The surface covered by the binder is largely helical, with loops alongside, and mixes hydrophobic side chains with acidic and other polar ones. It belongs to coenzyme PQQ synthesis protein D from Bacillota, and the binder is a nanobody (VHH).

Target sequence: MKRNTDFMLRDIAGEVILVPTGAATQQFNGMITLNEVAAFIWKNLDESKSKEALVDKIMDEFEVDEETARTDVEGFVGALYEHGLVLDE

Starting nanobody: QVQLVESGGGLVQAGGSLRLSCAASGRVSSIIAMGWYRQAPGKQRELVAAITLFRGTNYGDFVKGRFTISRGNAKNTVYLQMNSLSVEDTAVYYCAATSNLALLNGRASEEDYDYWGQGTQVTVSS

Co-folded model of the target and the binder:
Amino acid sequence: MKRNTDFMLRDIAGEVILVPTGAATQQFNGMITLNEVAAFIWKNLDESKSKEALVDKIMDEFEVDEETARTDVEGFVGALYEHGLVLDE
Amino acid sequence: QVQLVESGGGLVQAGGSLRLSCAASGRVSSIIAMGWYRQAPGKQRELVAAITLFRGTNYGDFVKGRFTISRGNAKNTVYLQMNSLSVEDTAVYYCAATSNLALLNGRASEEDYDYWGQGTQVTVSS
Repeated sequence: MKRNTDFMLRDIAGEVILVPTGAATQQFNGMITLNEVAAFIWKNLDESKSKEALVDKIMDEFEVDEETARTDVEGFVGALYEHGLVLDE
Repeated sequence: QVQLVESGGGLVQAGGSLRLSCAASGRVSSIIAMGWYRQAPGKQRELVAAITLFRGTNYGDFVKGRFTISRGNAKNTVYLQMNSLSVEDTAVYYCAATSNLALLNGRASEEDYDYWGQGTQVTVSS
């Protein structure tokens, strides 16, 4: 899995935002604001070779139990694939 | 497709408590937010509470600490614990869910929710 490079990460006024560029602007007319954990996932997505590796990183960085981390990583990555923000290698 | 089924509504005396449940089924793996809206007769539907990935929560201003949204085992069920109920809380309560990424920041409106339940009636008597 890898990030679609048509989405750029910006930190604006203390908010972490994904800004669509290029072809992505045809599907998205606005910015996507990420909460703290979602932003962490995005930043670590390319270097992580699996959802399991992301779960491990989240549990190391945040106070979250394994069941919540596994469930919510699956949900978030699933939504990213559905909307084209994450692609297969 | 996601289906949402509410339960736990009913009649309760003012000052009482009630716990609503919403169970999601179908393709639930991409759900990123679930929440509760309510609509009283003649009024617009309004946010009660929402819960997003990693337990981010947002409440309507009228809640004032009286209601608590929570998630059960896995992300397929959400609960709304309603305490200190008053007659103004009488409404149909709707469960909603979405995979829309705009809801991650808690700023999205009700139009960003993709899936809705049939609603459950809550009636608070004086």

The structures and binding effects described here, however plausible, are computed and not measured. Numbering runs sequentially along each chain, without an antibody scheme. Each trial mutates the best design so far, called the parent.

## Trial 1: Position 99

What does Ser99Thr do in the binder's CDR3? By the model, binding is about as likely as before, so the parent stays. Ser99 makes a backbone hydrogen bond with target His83, whereas the branched threonine only grazes that residue. Binder Phe54 gains a contact with target Val73, with no clear net benefit.

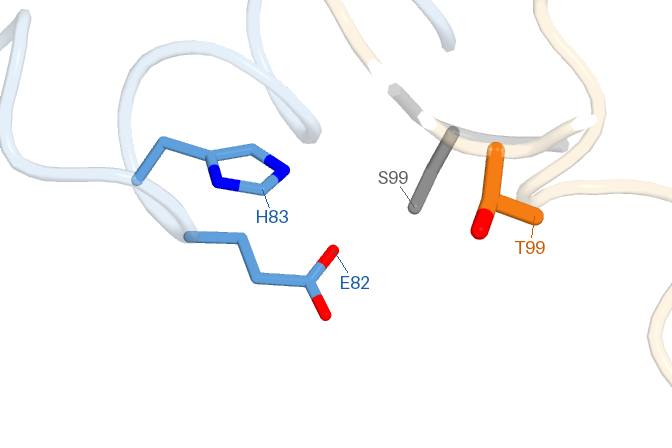
Ser99Thr beside target Glu82 and His83, with the old side chain in gray, the new one in orange and the target's residues in blue. Here and below, any dashes link polar atoms that lie close in one sampled model; the text goes by what most predictions agree on, which may be fewer bonds.

## Trial 2: A charge at position 99

How does Ser99Arg compare? The model finds this variant more likely to bind, and it becomes the parent. The backbone bond with target His83 persists, while binder Ile32 now meets target Ala79 and binder Leu104 meets target Leu34 and Ala38. A positive charge may suit this acidic surface, although no salt bridge from Arg99 appears.

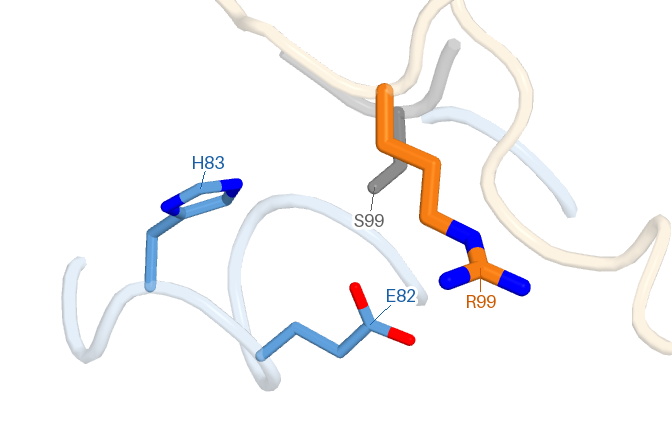
Ser99Arg beside target Glu82 and His83.

## Trial 3: Positions 32 and 54

What happens with Ile32Tyr in CDR1 and Phe54Val in CDR2? Binding becomes far less likely in the model, and both are dropped. In the parent, binder Ile32 rests on target Ala79, and Phe54 nestles among target Val37, Ala38, Ile41, Asp72, Val73 and Phe76. The variant cannot be placed reliably. Valine may underfill that mostly hydrophobic pocket, or tyrosine may crowd the helix.

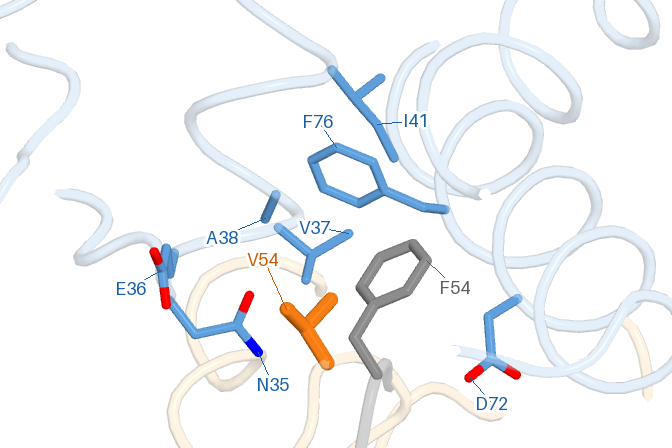
Phe54Val, laid onto the parent's pose, among target residues including Val37, Ile41, Asp72 and Phe76.

## Trial 4: Positions 32 and 105

What about Ile32Ser with Asn105His in CDR3? This pair is predicted to be far less likely to bind, so the parent stands. Binder Ile32 and Asn105 originally touch target Ala79 and Thr33, respectively, but there is no trustworthy pose for their replacements. Serine gives up hydrophobic surface and histidine adds a ring, and either could be responsible.

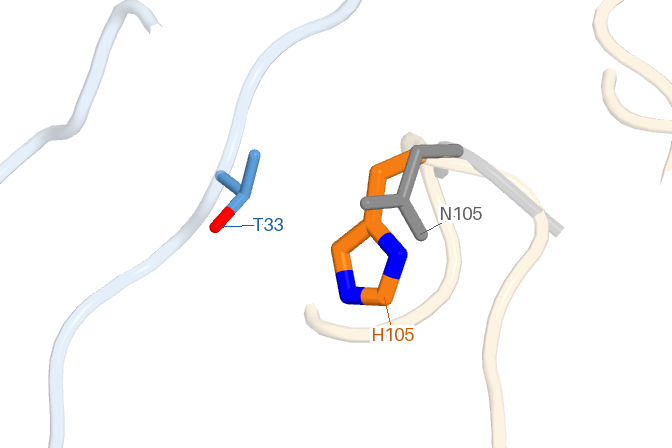
Asn105His next to target Thr33.

## Trial 5: Positions 30 and 103

How do Ser30Thr in CDR1 and Leu103Gly in CDR3 fare? They make binding more likely, by the model, and both are carried forward. Ser30 touches target Ala79 and hydrogen-bonds to Glu82, while Thr30 lies against target Gly78. Position 103 has no lasting target contact in either form, but neighboring Leu104 trades its packing against target Leu34 and Ala38 for a backbone hydrogen bond with Asn35. Threonine's methyl group may cover the exposed helix, or glycine may let CDR3 settle differently.

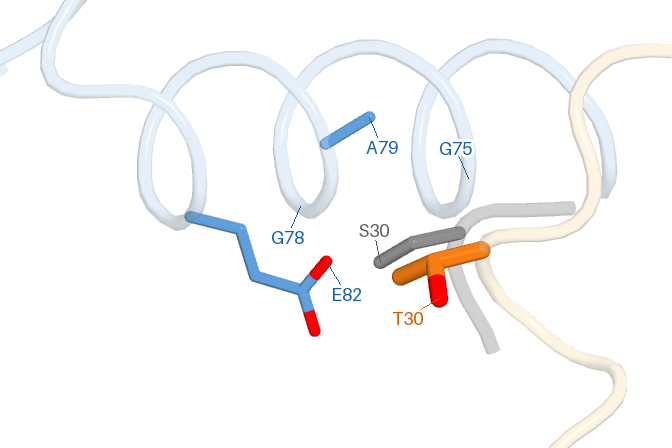
Ser30Thr with target Gly75, Gly78, Ala79 and Glu82.

## Trial 6: Positions 52 and 56

What follows from Thr52Ala and Gly56Ile, both in CDR2? The resulting design is more likely to bind in the model and takes over as parent. Ala52 gives up threonine's faint contact with target Asn35, while Ile56 packs against that residue, which glycine does not steadily reach. Binder Thr30 also gains a hydrogen bond to target Glu82. The added packing plausibly helps, though neither mutation is tested alone.

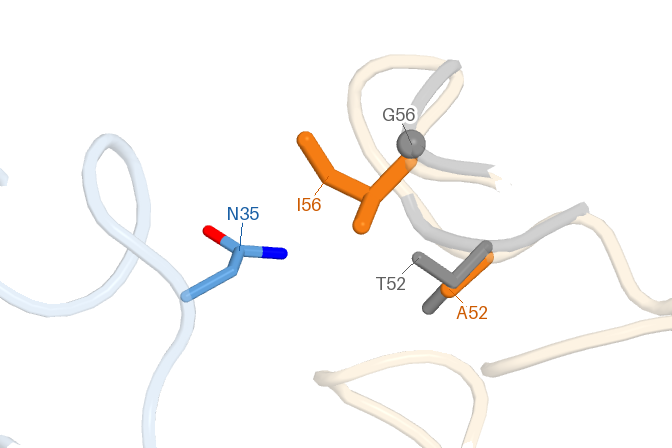
Gly56Ile and Thr52Ala around target Asn35.

## Trial 7: Position 53

Does Leu53Phe in CDR2 change anything? The predicted likelihood of binding hardly moves, and the parent keeps leucine. Both residues make a backbone hydrogen bond with target Asn35 and lie against Asp72 and Phe76. The ring also reaches target Gly75 and Ala79, so broader contact does not guarantee a gain.

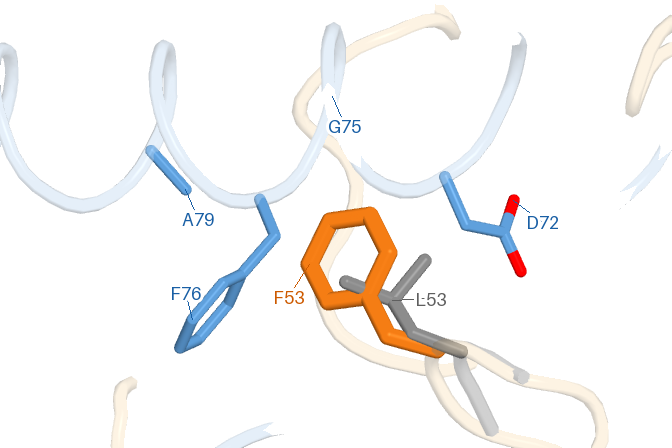
Leu53Phe against target Asp72, Gly75, Phe76 and Ala79.

## Trial 8: Positions 27 and 53

What if Arg27Tyr in CDR1 accompanies Leu53Trp? The model rates the variant far less likely to bind, and it is discarded. Tyrosine cannot reproduce the salt bridge from Arg27 to target Glu82, and tryptophan may be too large for leucine's place against target Asp72 and Phe76. With no dependable pose, both explanations remain inferences.

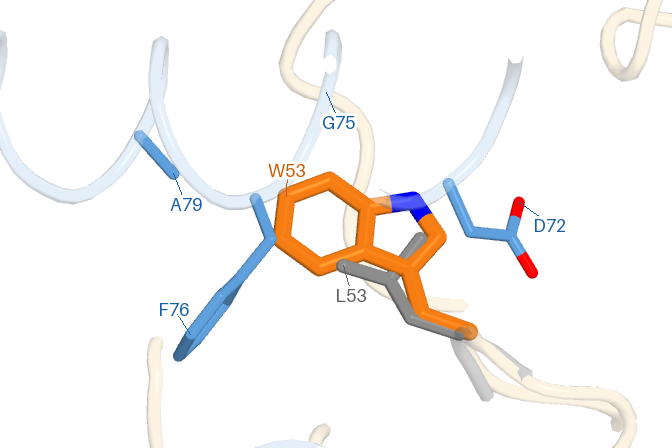
Leu53Trp with target Asp72, Gly75, Phe76 and Ala79.

## Trial 9: Positions 32 and 53

How does Leu53Phe behave alongside Ile32Val? Together they are more likely to bind, by the model, and they define the new parent. Phe53 again extends to target Gly75 and Ala79, while the shorter Val32 almost withdraws from Ala79. Since Leu53Phe alone is neutral in the same parent, valine makes the difference here, perhaps by leaving room for the ring. Whether it would help alone is unknown.

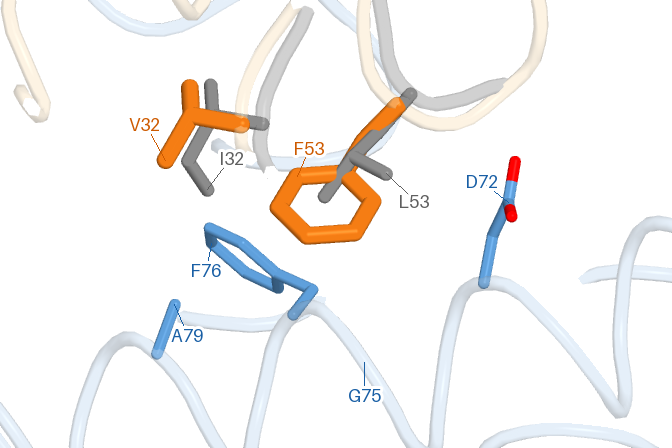
Leu53Phe and Ile32Val near target Asp72, Gly75, Phe76 and Ala79.

## Trial 10: Positions 101 and 105

What do Leu101Tyr and Asn105Asp do in CDR3? Modelled binding is far less likely, and neither is kept. Leu101 sits among target Phe28, Ile32, His83 and Leu85; tyrosine loses Leu85 but adds a backbone hydrogen bond with His83. Asp105 still touches target Thr33. In CDR1, Arg27 loses its salt bridge to target Glu82, and Thr30 its packing against target Gly78 and Ala79. The larger ring may shift the binder, or the added negative charge may be unwelcome.

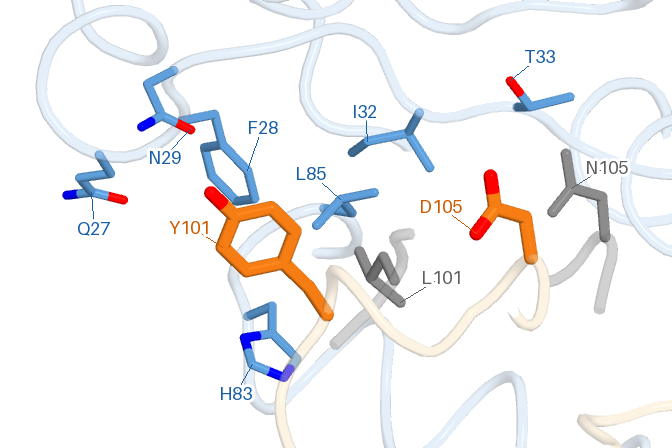
Leu101Tyr and Asn105Asp with target residues including Phe28, Ile32, Thr33, His83 and Leu85.

## Trial 11: Positions 30 and 105

Where do Thr30Lys and Asn105Ser lead? They give a design far less likely to bind, according to the model, so the parent remains. Lys30 touches target Glu82 but lacks threonine's hydrogen bond to it and its contacts with Gly78 and Ala79. Binder Arg27 loses its salt bridge, and Phe53 its contact with target Asp72. Ser105 adds a backbone-to-backbone hydrogen bond with target Thr33, and binder Leu104 reaches target Leu34, but these gains apparently cannot offset a looser fit along the helix.

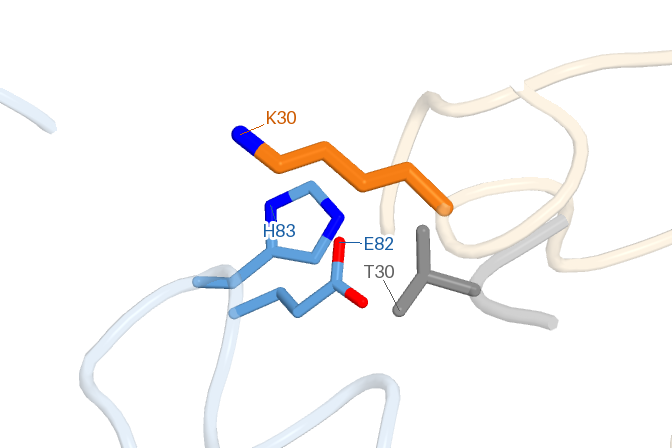
Thr30Lys near target Glu82 and His83, with the parent laid onto the new pose.

## Trial 12: Positions 54 and 105

What comes of pairing Phe54Val with Asn105Glu? In the model the pair is far less likely to bind, and it is set aside. No reliable arrangement emerges to compare with Phe54 in its pocket and Asn105 on target Thr33. Both variants carrying Val54 fare this way, suggesting that the pocket needs a large side chain, although each has a second mutation.

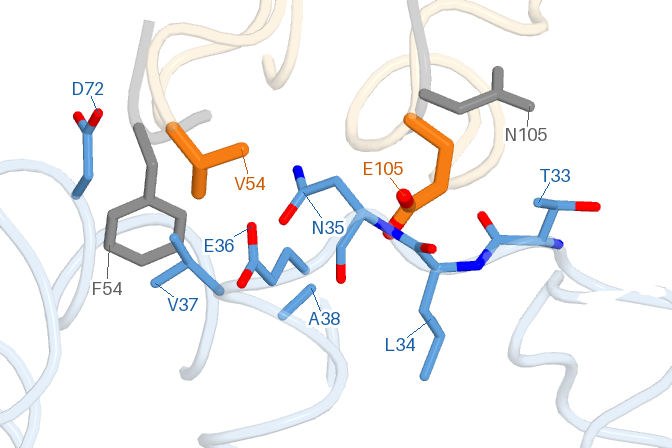
Phe54Val and Asn105Glu, laid onto the parent's pose, with target residues including Thr33, Val37, Ala38 and Asp72.

## Trial 13: Positions 29 and 101

How much do Ser29Thr in CDR1 and Leu101Ile matter? They leave the nanobody far less likely to bind, by the model, and are not retained. Residue 29 only brushes target Gly75 either way, and Ile101 keeps leucine's partners, target Phe28, Ile32, His83 and Leu85. Binder Phe53 loses its backbone hydrogen bond with target Asn35, but the contacts do little to explain so large a drop.

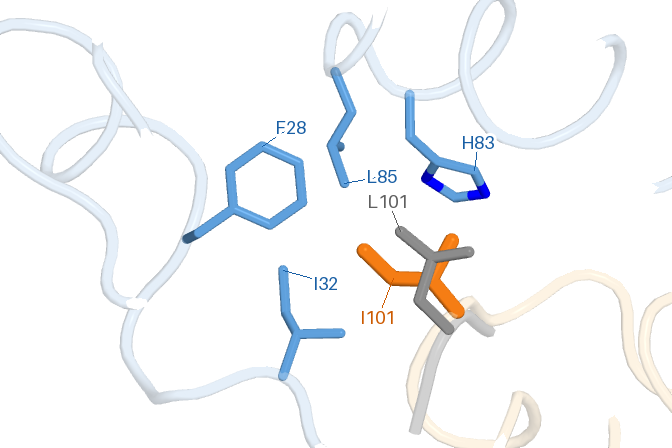
Leu101Ile among target Phe28, Ile32, His83 and Leu85.

## Trial 14: Positions 27 and 30

What is the effect of Arg27Tyr with Thr30Tyr? The prediction is that binding is far less likely, and the parent is unchanged. The salt bridge from Arg27 to target Glu82 gives way to a glancing contact. Tyr30 still covers target Gly78, Ala79 and Glu82, but without the hydrogen bond. Binder Phe53 also loses its bond with target Asn35 and its contact with Ala79, so the bulky rings may disturb CDR2 as well.

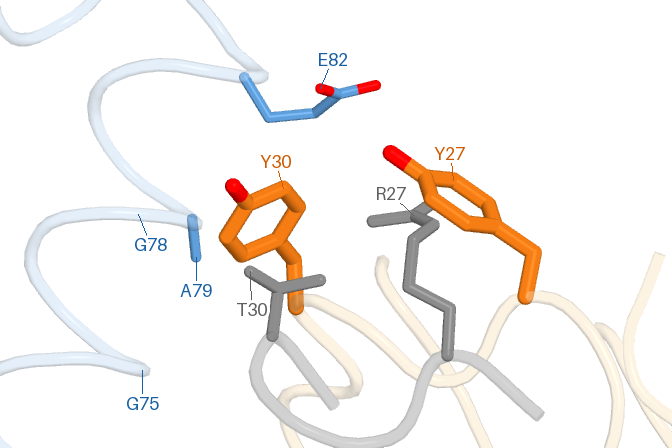
Thr30Tyr and Arg27Tyr beside target Gly75, Gly78, Ala79 and Glu82.

## Trial 15: Positions 53 and 99

What if Phe53Leu and Arg99Ser restore two starting residues? The model judges this design far less likely to bind, so Phe53 and Arg99 stay. The backbone bonds with target Asn35 and His83 survive, but Leu53 no longer reaches target Gly75 or Ala79, though binder Leu101 picks up the latter. Losing the ring beside the short Val32 may leave a gap, and losing the charge may add to the cost.

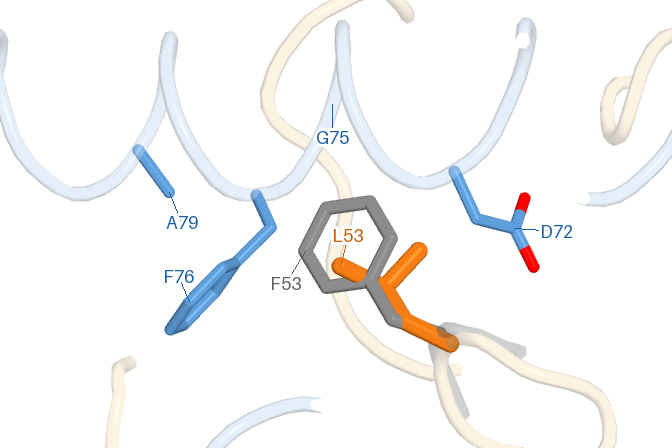
Phe53Leu against target Asp72, Gly75, Phe76 and Ala79.

## Trial 16: Position 30

What does Thr30Ser do on its own? Removing this one methyl group makes binding far less likely in the model, and threonine is kept. Thr30 packs against target Gly78, Ala79 and Glu82 and hydrogen-bonds to Glu82, whereas serine merely skims Glu82. Binder Phe53 also loses target Ala79. Serine makes that hydrogen bond in the starting design, so the methyl's likely role in packing and orienting the hydroxyl seems to depend on the surrounding residues.

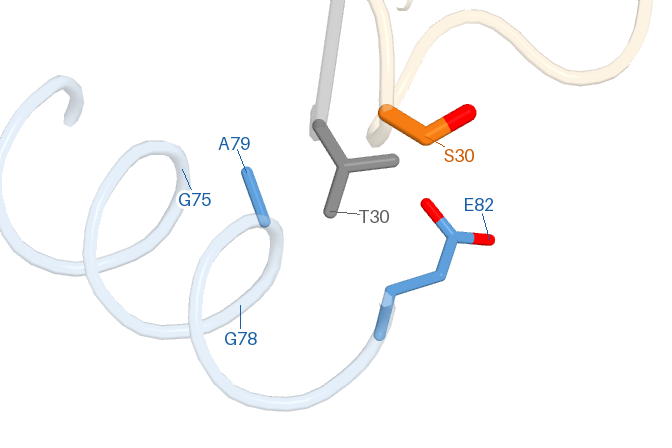
Thr30Ser with target Gly75, Gly78, Ala79 and Glu82.

## The final design

The best design comes from trial 9 and carries Ser30Thr, Ile32Val, Thr52Ala, Leu53Phe, Gly56Ile, Ser99Arg and Leu103Gly. By the model it is far more likely to bind than the starting nanobody, and its interface is predicted with confidence.

Final nanobody: QVQLVESGGGLVQAGGSLRLSCAASGRVSTIVAMGWYRQAPGKQRELVAAIAFFRITNYGDFVKGRFTISRGNAKNTVYLQMNSLSVEDTAVYYCAATRNLAGLNGRASEEDYDYWGQGTQVTVSS

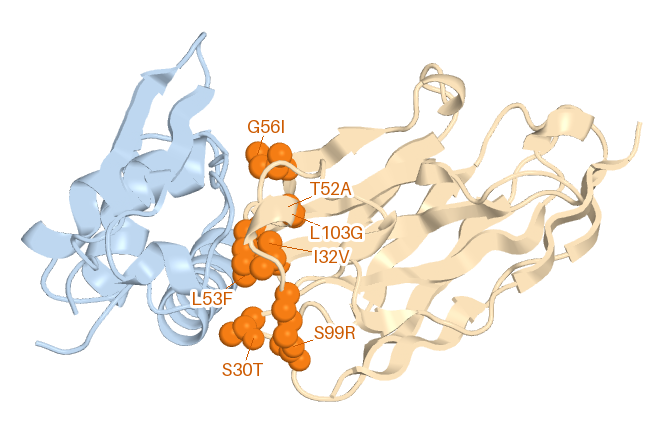
The whole final complex, with the target in pale blue, the binder in pale orange and side chains that differ from the start as orange spheres.

## What this target wants

The predictions favor an aromatic center in CDR2. Binder Phe54 fills the pocket around target Val37, Ile41, Val73 and Phe76, and Phe53 lies along the helix from target Asp72 to Ala79, best paired with a small valine at binder position 32. In CDR1 they favor Thr30, which both packs and hydrogen-bonds, with Arg27 supplying a positive partner for target Glu82.

Around this center, the preferred design has Ile56 against target Asn35, Leu101 in the patch around target Phe28 and Leu85, and Arg99 beside target His83. Binder Arg55 hydrogen-bonds to target Thr68 and framework Arg71 forms a salt bridge with target Asp72, though no trial tests either.

The predictions argue most directly against serine at binder position 30 in the final design. They also disfavor variants that enlarge residue 30, remove Arg27, shrink Phe54, put tryptophan at 53, put serine or tyrosine at 32, or replace Leu101 or Asn105. Those warnings all come from paired mutations, so each is less certain on its own.